The target is a serine hydrolase domain-containing protein from Flavobacteriales.

Target sequence: MANEATQQKLNTQTVFELASVSKQFTAMGIVLLAKQGKLNYDDKMSKYIPELSFYGDITIRHLLHHTAGLPDYMALFEQHWDKTKFAVNQDIVNLMATHQPAVLFQPNEKYEYSNTGYALLGLIIEKASKNPFLPI

Starting nanobody, numbered sequentially rather than by an antibody scheme: QVQLQESGGGLVQAGGSLRLSCAASGSSISDYATGWYRQAPGKEREFVAAIQVNGNINYADSVKGRFTISRDNAKNTVYLQMNSLKPEDTAVYYCAVADRRTGLFTYWGQGTQVTVSS

Computed backbone of the complex, before any changes:
Amino acid sequence: MANEATQQKLNTQTVFELASVSKQFTAMGIVLLAKQGKLNYDDKMSKYIPELSFYGDITIRHLLHHTAGLPDYMALFEQHWDKTKFAVNQDIVNLMATHQPAVLFQPNEKYEYSNTGYALLGLIIEKASKNPFLPI
Amino acid sequence: QVQLQESGGGLVQAGGSLRLSCAASGSSISDYATGWYRQAPGKEREFVAAIQVNGNINYADSVKGRFTISRDNAKNTVYLQMNSLKPEDTAVYYCAVADRRTGLFTYWGQGTQVTVSS
Repeated sequence: MANEATQQKLNTQTVFELASVSKQFTAMGIVLLAKQGKLNYDDKMSKYIPELSFYGDITIRHLLHHTAGLPDYMALFEQHWDKTKFAVNQDIVNLMATHQPAVLFQPNEKYEYSNTGYALLGLIIEKASKNPFLPI
Repeated sequence: QVQLQESGGGLVQAGGSLRLSCAASGSSISDYATGWYRQAPGKEREFVAAIQVNGNINYADSVKGRFTISRDNAKNTVYLQMNSLKPEDTAVYYCAVADRRTGLFTYWGQGTQVTVSS
């Protein structure tokens, strides 16, 4: 009983720090590939993920900066995914292409922290490098 | 709370045309991405066409070139013009609007039956 609040605070902070570290590694992967000439920040997302070409003008730069306006993949999974199955980043793409959820805003209209954007960056790293990274 | 009412369904012979209408009330459709989905017997509901808030339009591959989505913001209405209909287009057609927070299409009309006879 005495340590419930302390354990809850530690667990919450630990989860937040791990999520932040994961996105740092994703962003670093993009920077490294750009330095190697394997992608450009202004490439359209659809160059690497053609299944999502209907989202149009979204670029790698928009994904990095949380300004893409992509729909919430977690809500999409909650509604359409069999929760008894393990999911990978390609499943995000498959559900988005199947159900075609709407954008939340036009690119660069707003800043809104996006788990969807960074999951897609993880997949872009894998495709651009031809070396599979661990799913993020 | 937005409410959606579809109309214009019916029985039509293959090669024919129908125009579906979706009248919205309670909110302006210009504030939402709006679309059409369909569900044939024994199948999952599938995407047909949508208009994003910014005016961008997407179609399912199976209907490209045959169907046209449009909207009239003054009438608060979305349309689906369906040309060159095939028996495979037989389904209940649903109008939908997207939740502005998630992007998911979660607000649905009651549906209108389209039956295409050979």

All structures and outcomes here come from computational prediction, and none has been measured.

Should swapping the binder's asparagine 54 to serine be a priority? Yes, predicted binding rises, and the variant becomes the working design. Asn54, in CDR2, rests against the target's Gln106. Ser54 keeps that contact and adds a hydrogen bond to the same residue, probably because its short side chain places a hydroxyl at a suitable distance.

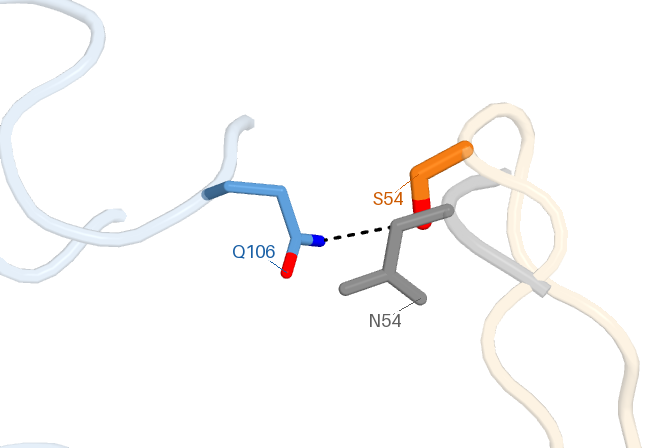
Asparagine 54 to serine beside the target's Gln106, with the old side chain gray, the new one orange and the target blue. In every panel, a dashed line is a polar contact in that particular model; some don't hold up in repeat predictions, and the text doesn't count them.

Is it favourable to swap the binder's asparagine 58 to arginine together with phenylalanine 105 to tyrosine? Yes, the pair is predicted to help, and both swaps are carried forward. In CDR2, Arg58 still lies against the target's Phe54, and its long side chain adds hydrogen bonds to the backbone and side chain of the target's Gln100. In CDR3, Tyr105 covers the target's Pro101 and Ala102 as phenylalanine does, while the binder's Thr102 gains contact with the target's Asp72. This round alone cannot divide the credit between the swaps.

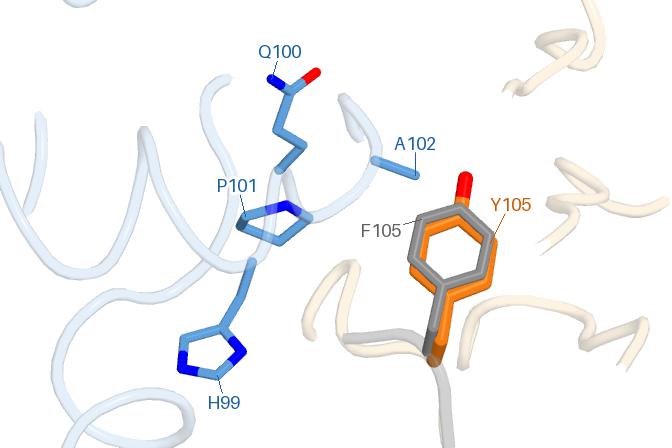
Phenylalanine 105 to tyrosine, with the target's His99, Gln100, Pro101 and Ala102.

Can swapping serine 54 to arginine let the nanobody out-bind the working design? No, the prediction is about a tie, so Ser54 stays. Arginine gives up the contacts with the target's Gln106 for a salt bridge with its Glu109, and the binder's Gln52 loses a hydrogen bond to the backbone of the target's Val103. The gain and the losses may roughly cancel.

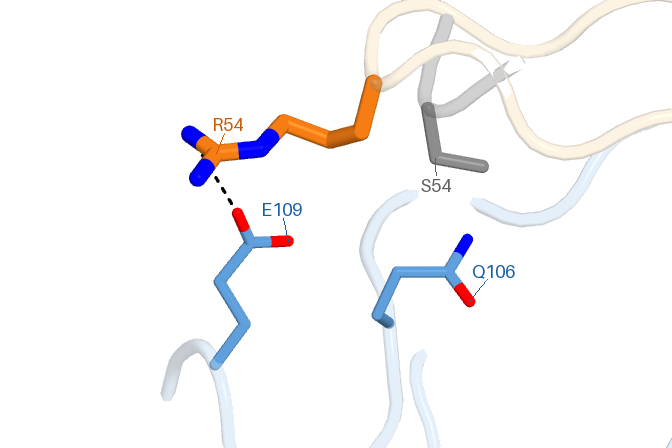
Serine 54 to arginine, with the target's Gln106 and Glu109.

Tyrosine 105 to glutamine in the binder: keep or toss? Toss it, as predicted binding is far worse. The tyrosine ring lies against the target's Pro101 and Ala102, whereas the glutamine variant cannot be placed reliably on the target. Aromatic rings sit well against proline, and a flexible polar amide is probably a poor substitute.

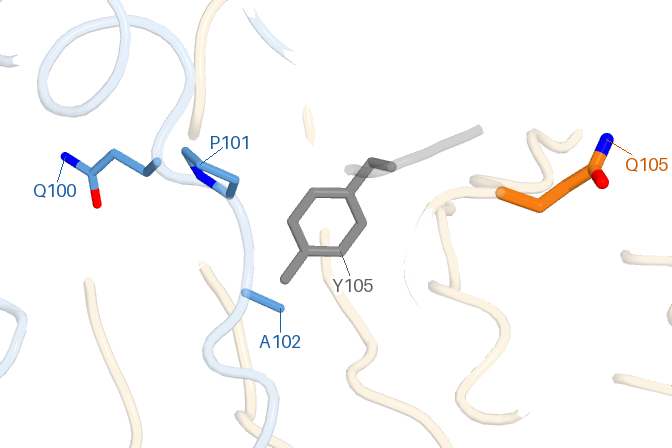
Tyrosine 105 to glutamine, laid onto the earlier design's pose, with the target's Gln100, Pro101 and Ala102.

Does swapping the binder's glycine 103 to leucine deserve priority? No, computed binding falls sharply. Gly103, in CDR3, makes a backbone-to-backbone hydrogen bond with the target's Ala102, and with leucine no dependable binding arrangement emerges. Such a close approach of the main chains may leave no room for a branched side chain.

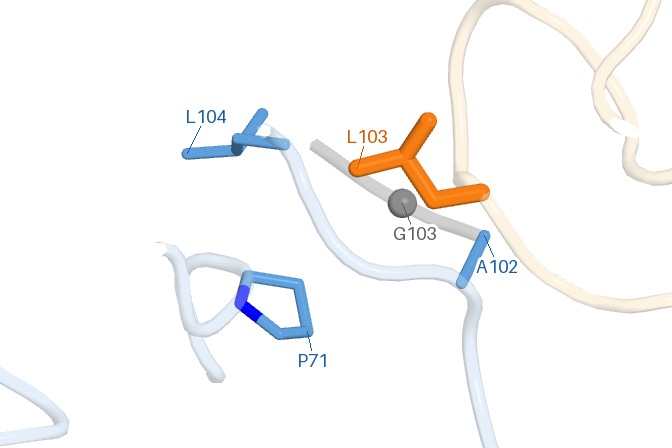
Glycine 103 to leucine, with the target's Pro71, Ala102 and Leu104.

Would glycine 103 to methionine be a favourable swap for the binder? No, it is predicted to be strongly unfavourable, and Gly103 stays. The modelled complex is too uncertain to show whether the backbone bond to the target's Ala102 survives. Methionine is unbranched and flexible yet fares like leucine, which suggests that the trouble is bulk itself.

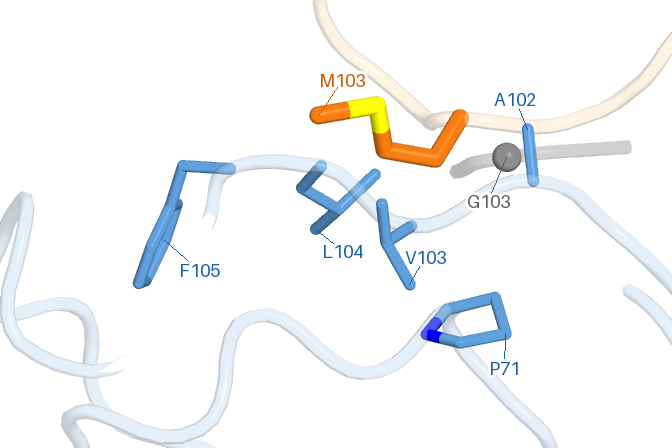
Glycine 103 to methionine, laid onto the earlier design's pose, with the target's Pro71 and Ala102 through Phe105.

Can a nanobody with arginine 58 swapped to serine out-bind the working design? No, it falls short in the prediction. Arg58 touches the target's Phe54 and hydrogen-bonds with its Gln100, while serine only grazes Gln100. The binder's Thr102 also stops nestling against the target's Asp72. Serine seems too short to span the gap, and this round supports a contribution from arginine in its own right.

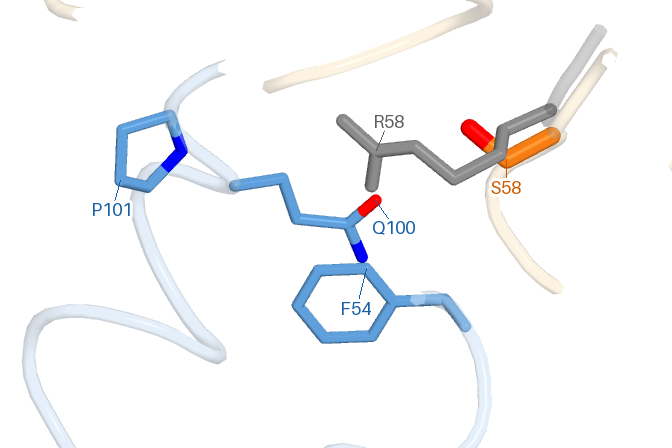
Arginine 58 to serine, with the target's Phe54, Gln100 and Pro101.

Glutamine 52 to isoleucine in the binder: keep or toss? Toss it, because modelled binding worsens greatly. Gln52, in CDR2, leans on the target's Val103 and hydrogen-bonds to its backbone, but the isoleucine variant has no trustworthy fit to the target. Isoleucine is nonpolar and branches near the main chain, so this spot may need a longer, more flexible side chain with a polar tip.

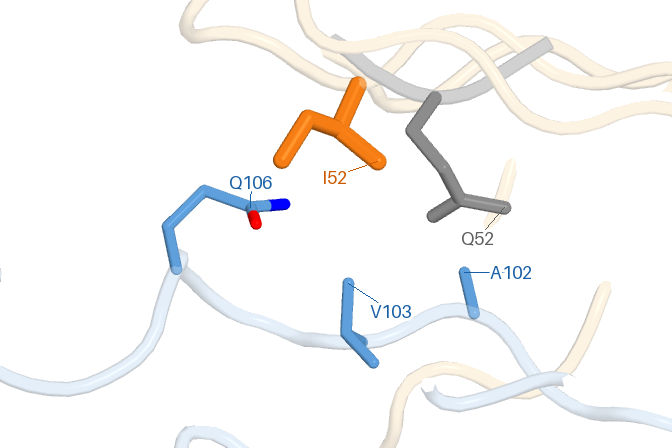
Glutamine 52 to isoleucine, with the target's Ala102, Val103 and Gln106.

Should a binder with tyrosine 105 swapped to histidine be high on the list to make? No, expected binding drops steeply, and Tyr105 stays. Where tyrosine covers the target's Pro101 and Ala102, histidine leaves the nanobody's placement unresolved. Taken with the glutamine result, this suggests a need for a broad, largely nonpolar face that histidine's smaller, more polar ring cannot supply.

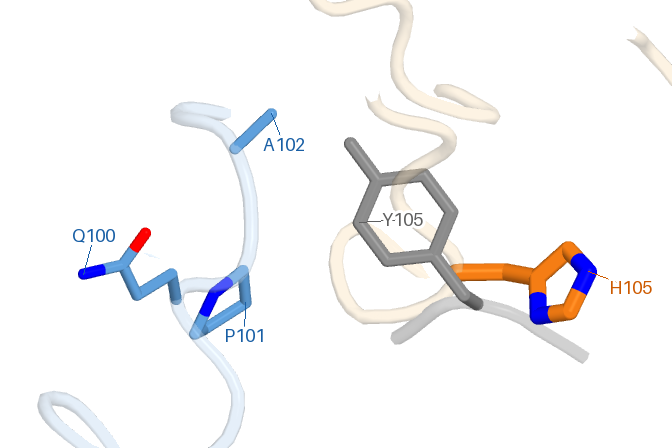
Tyrosine 105 to histidine, with the target's Gln100, Pro101 and Ala102.

Is swapping the binder's glutamine 52 to glutamate favourable? Yes, predicted binding improves, and Glu52 joins the working design. It stays against the target's Val103 and also touches its Ala102, but glutamine's hydrogen bond to the Val103 backbone is gone. That bond therefore looks dispensable, and what isoleucine lacks may be the shape and polarity these two residues share. The contacts do not clearly explain why the charged version does better.

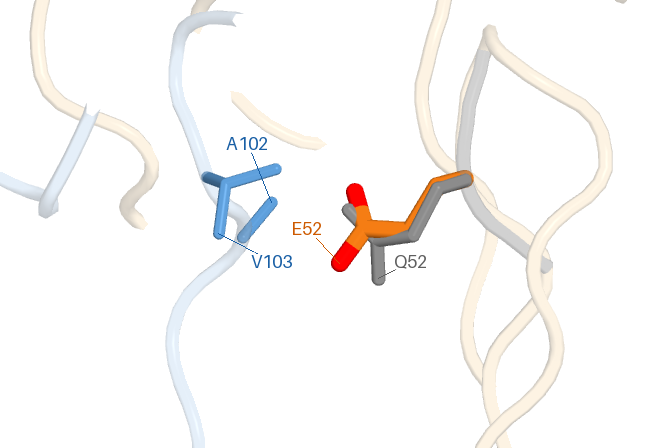
Glutamine 52 to glutamate, with the target's Ala102 and Val103.

Can swapping leucine 104 to phenylalanine make the nanobody out-bind the working design? No, it is predicted to fall far short. The binder's Leu104, in CDR3, sits against Ala75, Leu76 and Gln79 on a target helix, and the phenylalanine variant finds no convincing position on the target. Both residues are hydrophobic, so the likely problem is the size and rigidity of the ring.

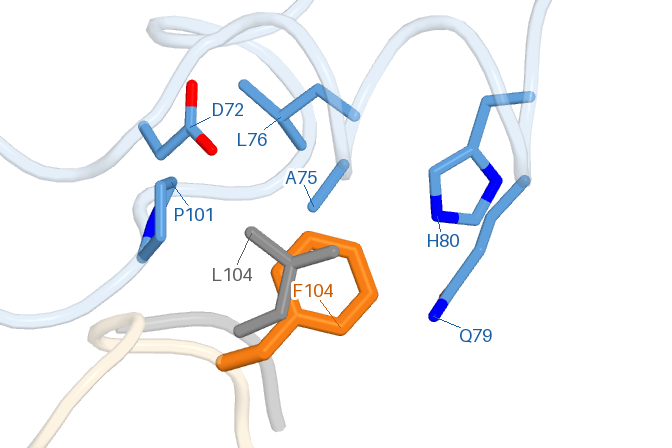
Leucine 104 to phenylalanine, with target residues including Ala75, Leu76, Gln79 and His80.

Serine 54 to lysine in the binder: keep or toss? Toss it, since computed binding worsens. Lysine still touches the target's Gln106 and forms a salt bridge with its Glu109, but the hydrogen bonds to Gln106 from binder positions 54 and 56 both disappear. As with arginine here, reaching Glu109 seems to cost at least as much as it brings.

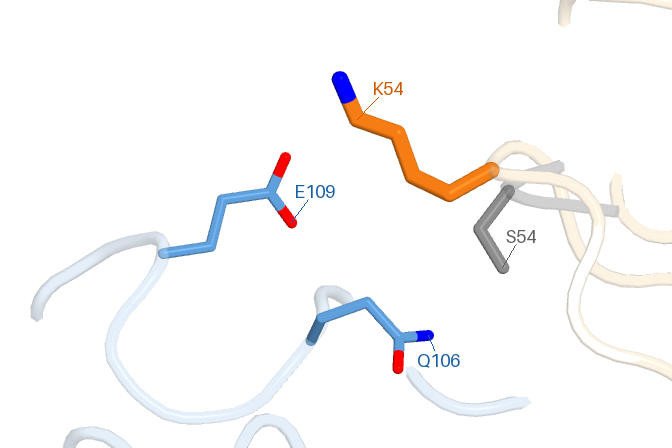
Serine 54 to lysine, with the target's Gln106 and Glu109.

Is swapping the binder's arginine 58 to glycine worth prioritizing? No, predicted binding falls a long way. In the working design, Arg58 lies against the target's Phe54 and hydrogen-bonds to its Gln100 side chain and the backbone of Gln100 and Pro101. With glycine, the complex cannot be modelled with any assurance. Removing the side chain presumably forfeits those contacts and may also loosen CDR2.

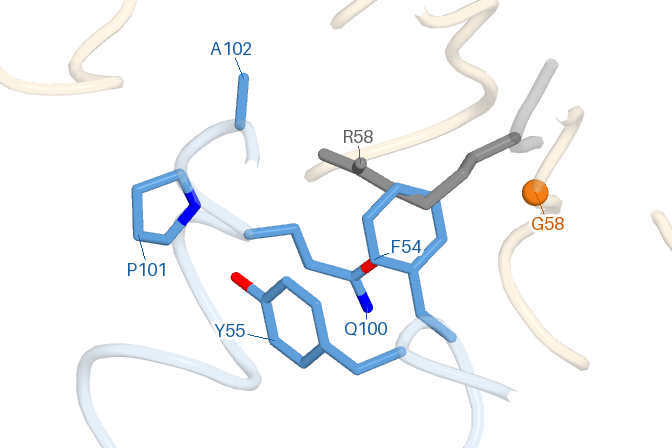
Arginine 58 to glycine, with target residues including Phe54, Gln100 and Pro101.

Would leucine 104 to valine count as a favourable swap in the binder? Yes, modelled binding improves, and Val104 is carried forward. Valine keeps leucine's contacts with the target's Ala75 and Leu76 but no longer presses against Gln79, which now hydrogen-bonds to the backbone of the binder's Tyr105. The smaller side chain may let the loop settle against the helix, consistent with the poor showing of phenylalanine. The gain comes even though the binder's Ser54 loses its hydrogen bond to the target's Gln106.

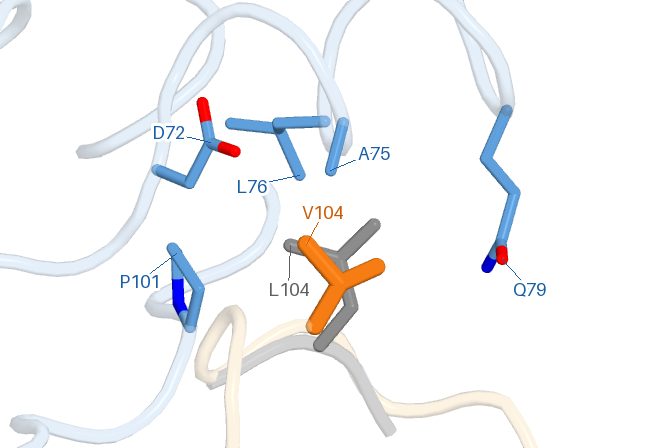
Leucine 104 to valine, with target residues including Ala75, Leu76 and Gln79.

Can a nanobody combining alanine 33 to histidine with glycine 103 to asparagine out-bind the working design? No, its predicted binding is far weaker, and neither swap is kept. Ala33, in CDR1, only brushes the target's Ala102, the residue whose backbone pairs with the binder's Gly103. The variant yields no reliable complex to inspect. Crowding at position 103 would fit the earlier rounds, but the effect of His33 cannot be separated from it.

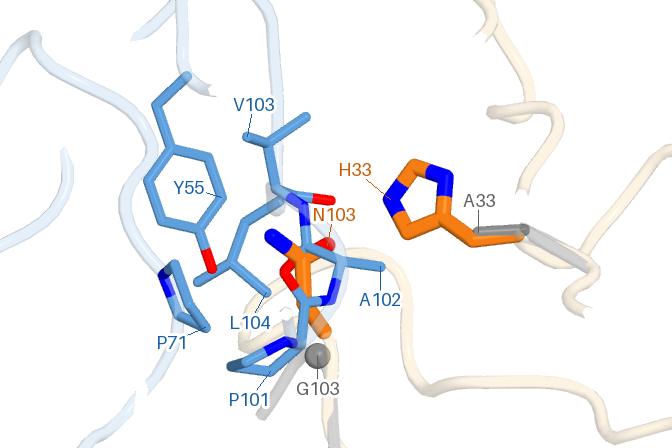
Alanine 33 to histidine and glycine 103 to asparagine, laid onto the earlier design's pose, with target residues including Tyr55, Pro71 and Ala102.

The best design overall carries Glu52, Ser54, Arg58, Val104 and Tyr105. It is predicted to bind far better than the starting nanobody, and its interface is modelled with confidence.

Final sequence: QVQLQESGGGLVQAGGSLRLSCAASGSSISDYATGWYRQAPGKEREFVAAIEVSGNIRYADSVKGRFTISRDNAKNTVYLQMNSLKPEDTAVYYCAVADRRTGVYTYWGQGTQVTVSS

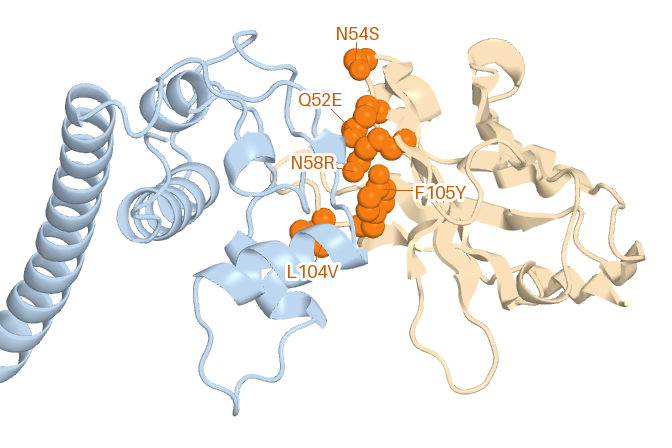
The whole final complex, with the target pale blue, the binder pale orange and the side chains that differ from the start as orange spheres.

The predictions favour a binder that holds the target's loop from Gln100 to Gln106 with CDR2 and CDR3, while CDR3 also meets the helix at Ala75, Leu76 and Gln79. In the binder's CDR3, that means glycine at 103 for the backbone pairing, a compact hydrophobic residue such as valine at 104, and a broad aromatic ring such as tyrosine at 105. In CDR2, it means glutamate at 52, a small polar serine at 54, and arginine at 58 to reach the target's Phe54, Gln100 and Pro101. The binder's Tyr37, Phe47, Asn56 and Thr102 also make contact, but no round varies them.

The predictions argue against bulky side chains at binder position 103, phenylalanine at 104, glutamine or histidine at 105, isoleucine at 52, and serine or glycine at 58. A positive residue at 54 reaches the target's Glu109, but brings no predicted gain as arginine and a predicted loss as lysine.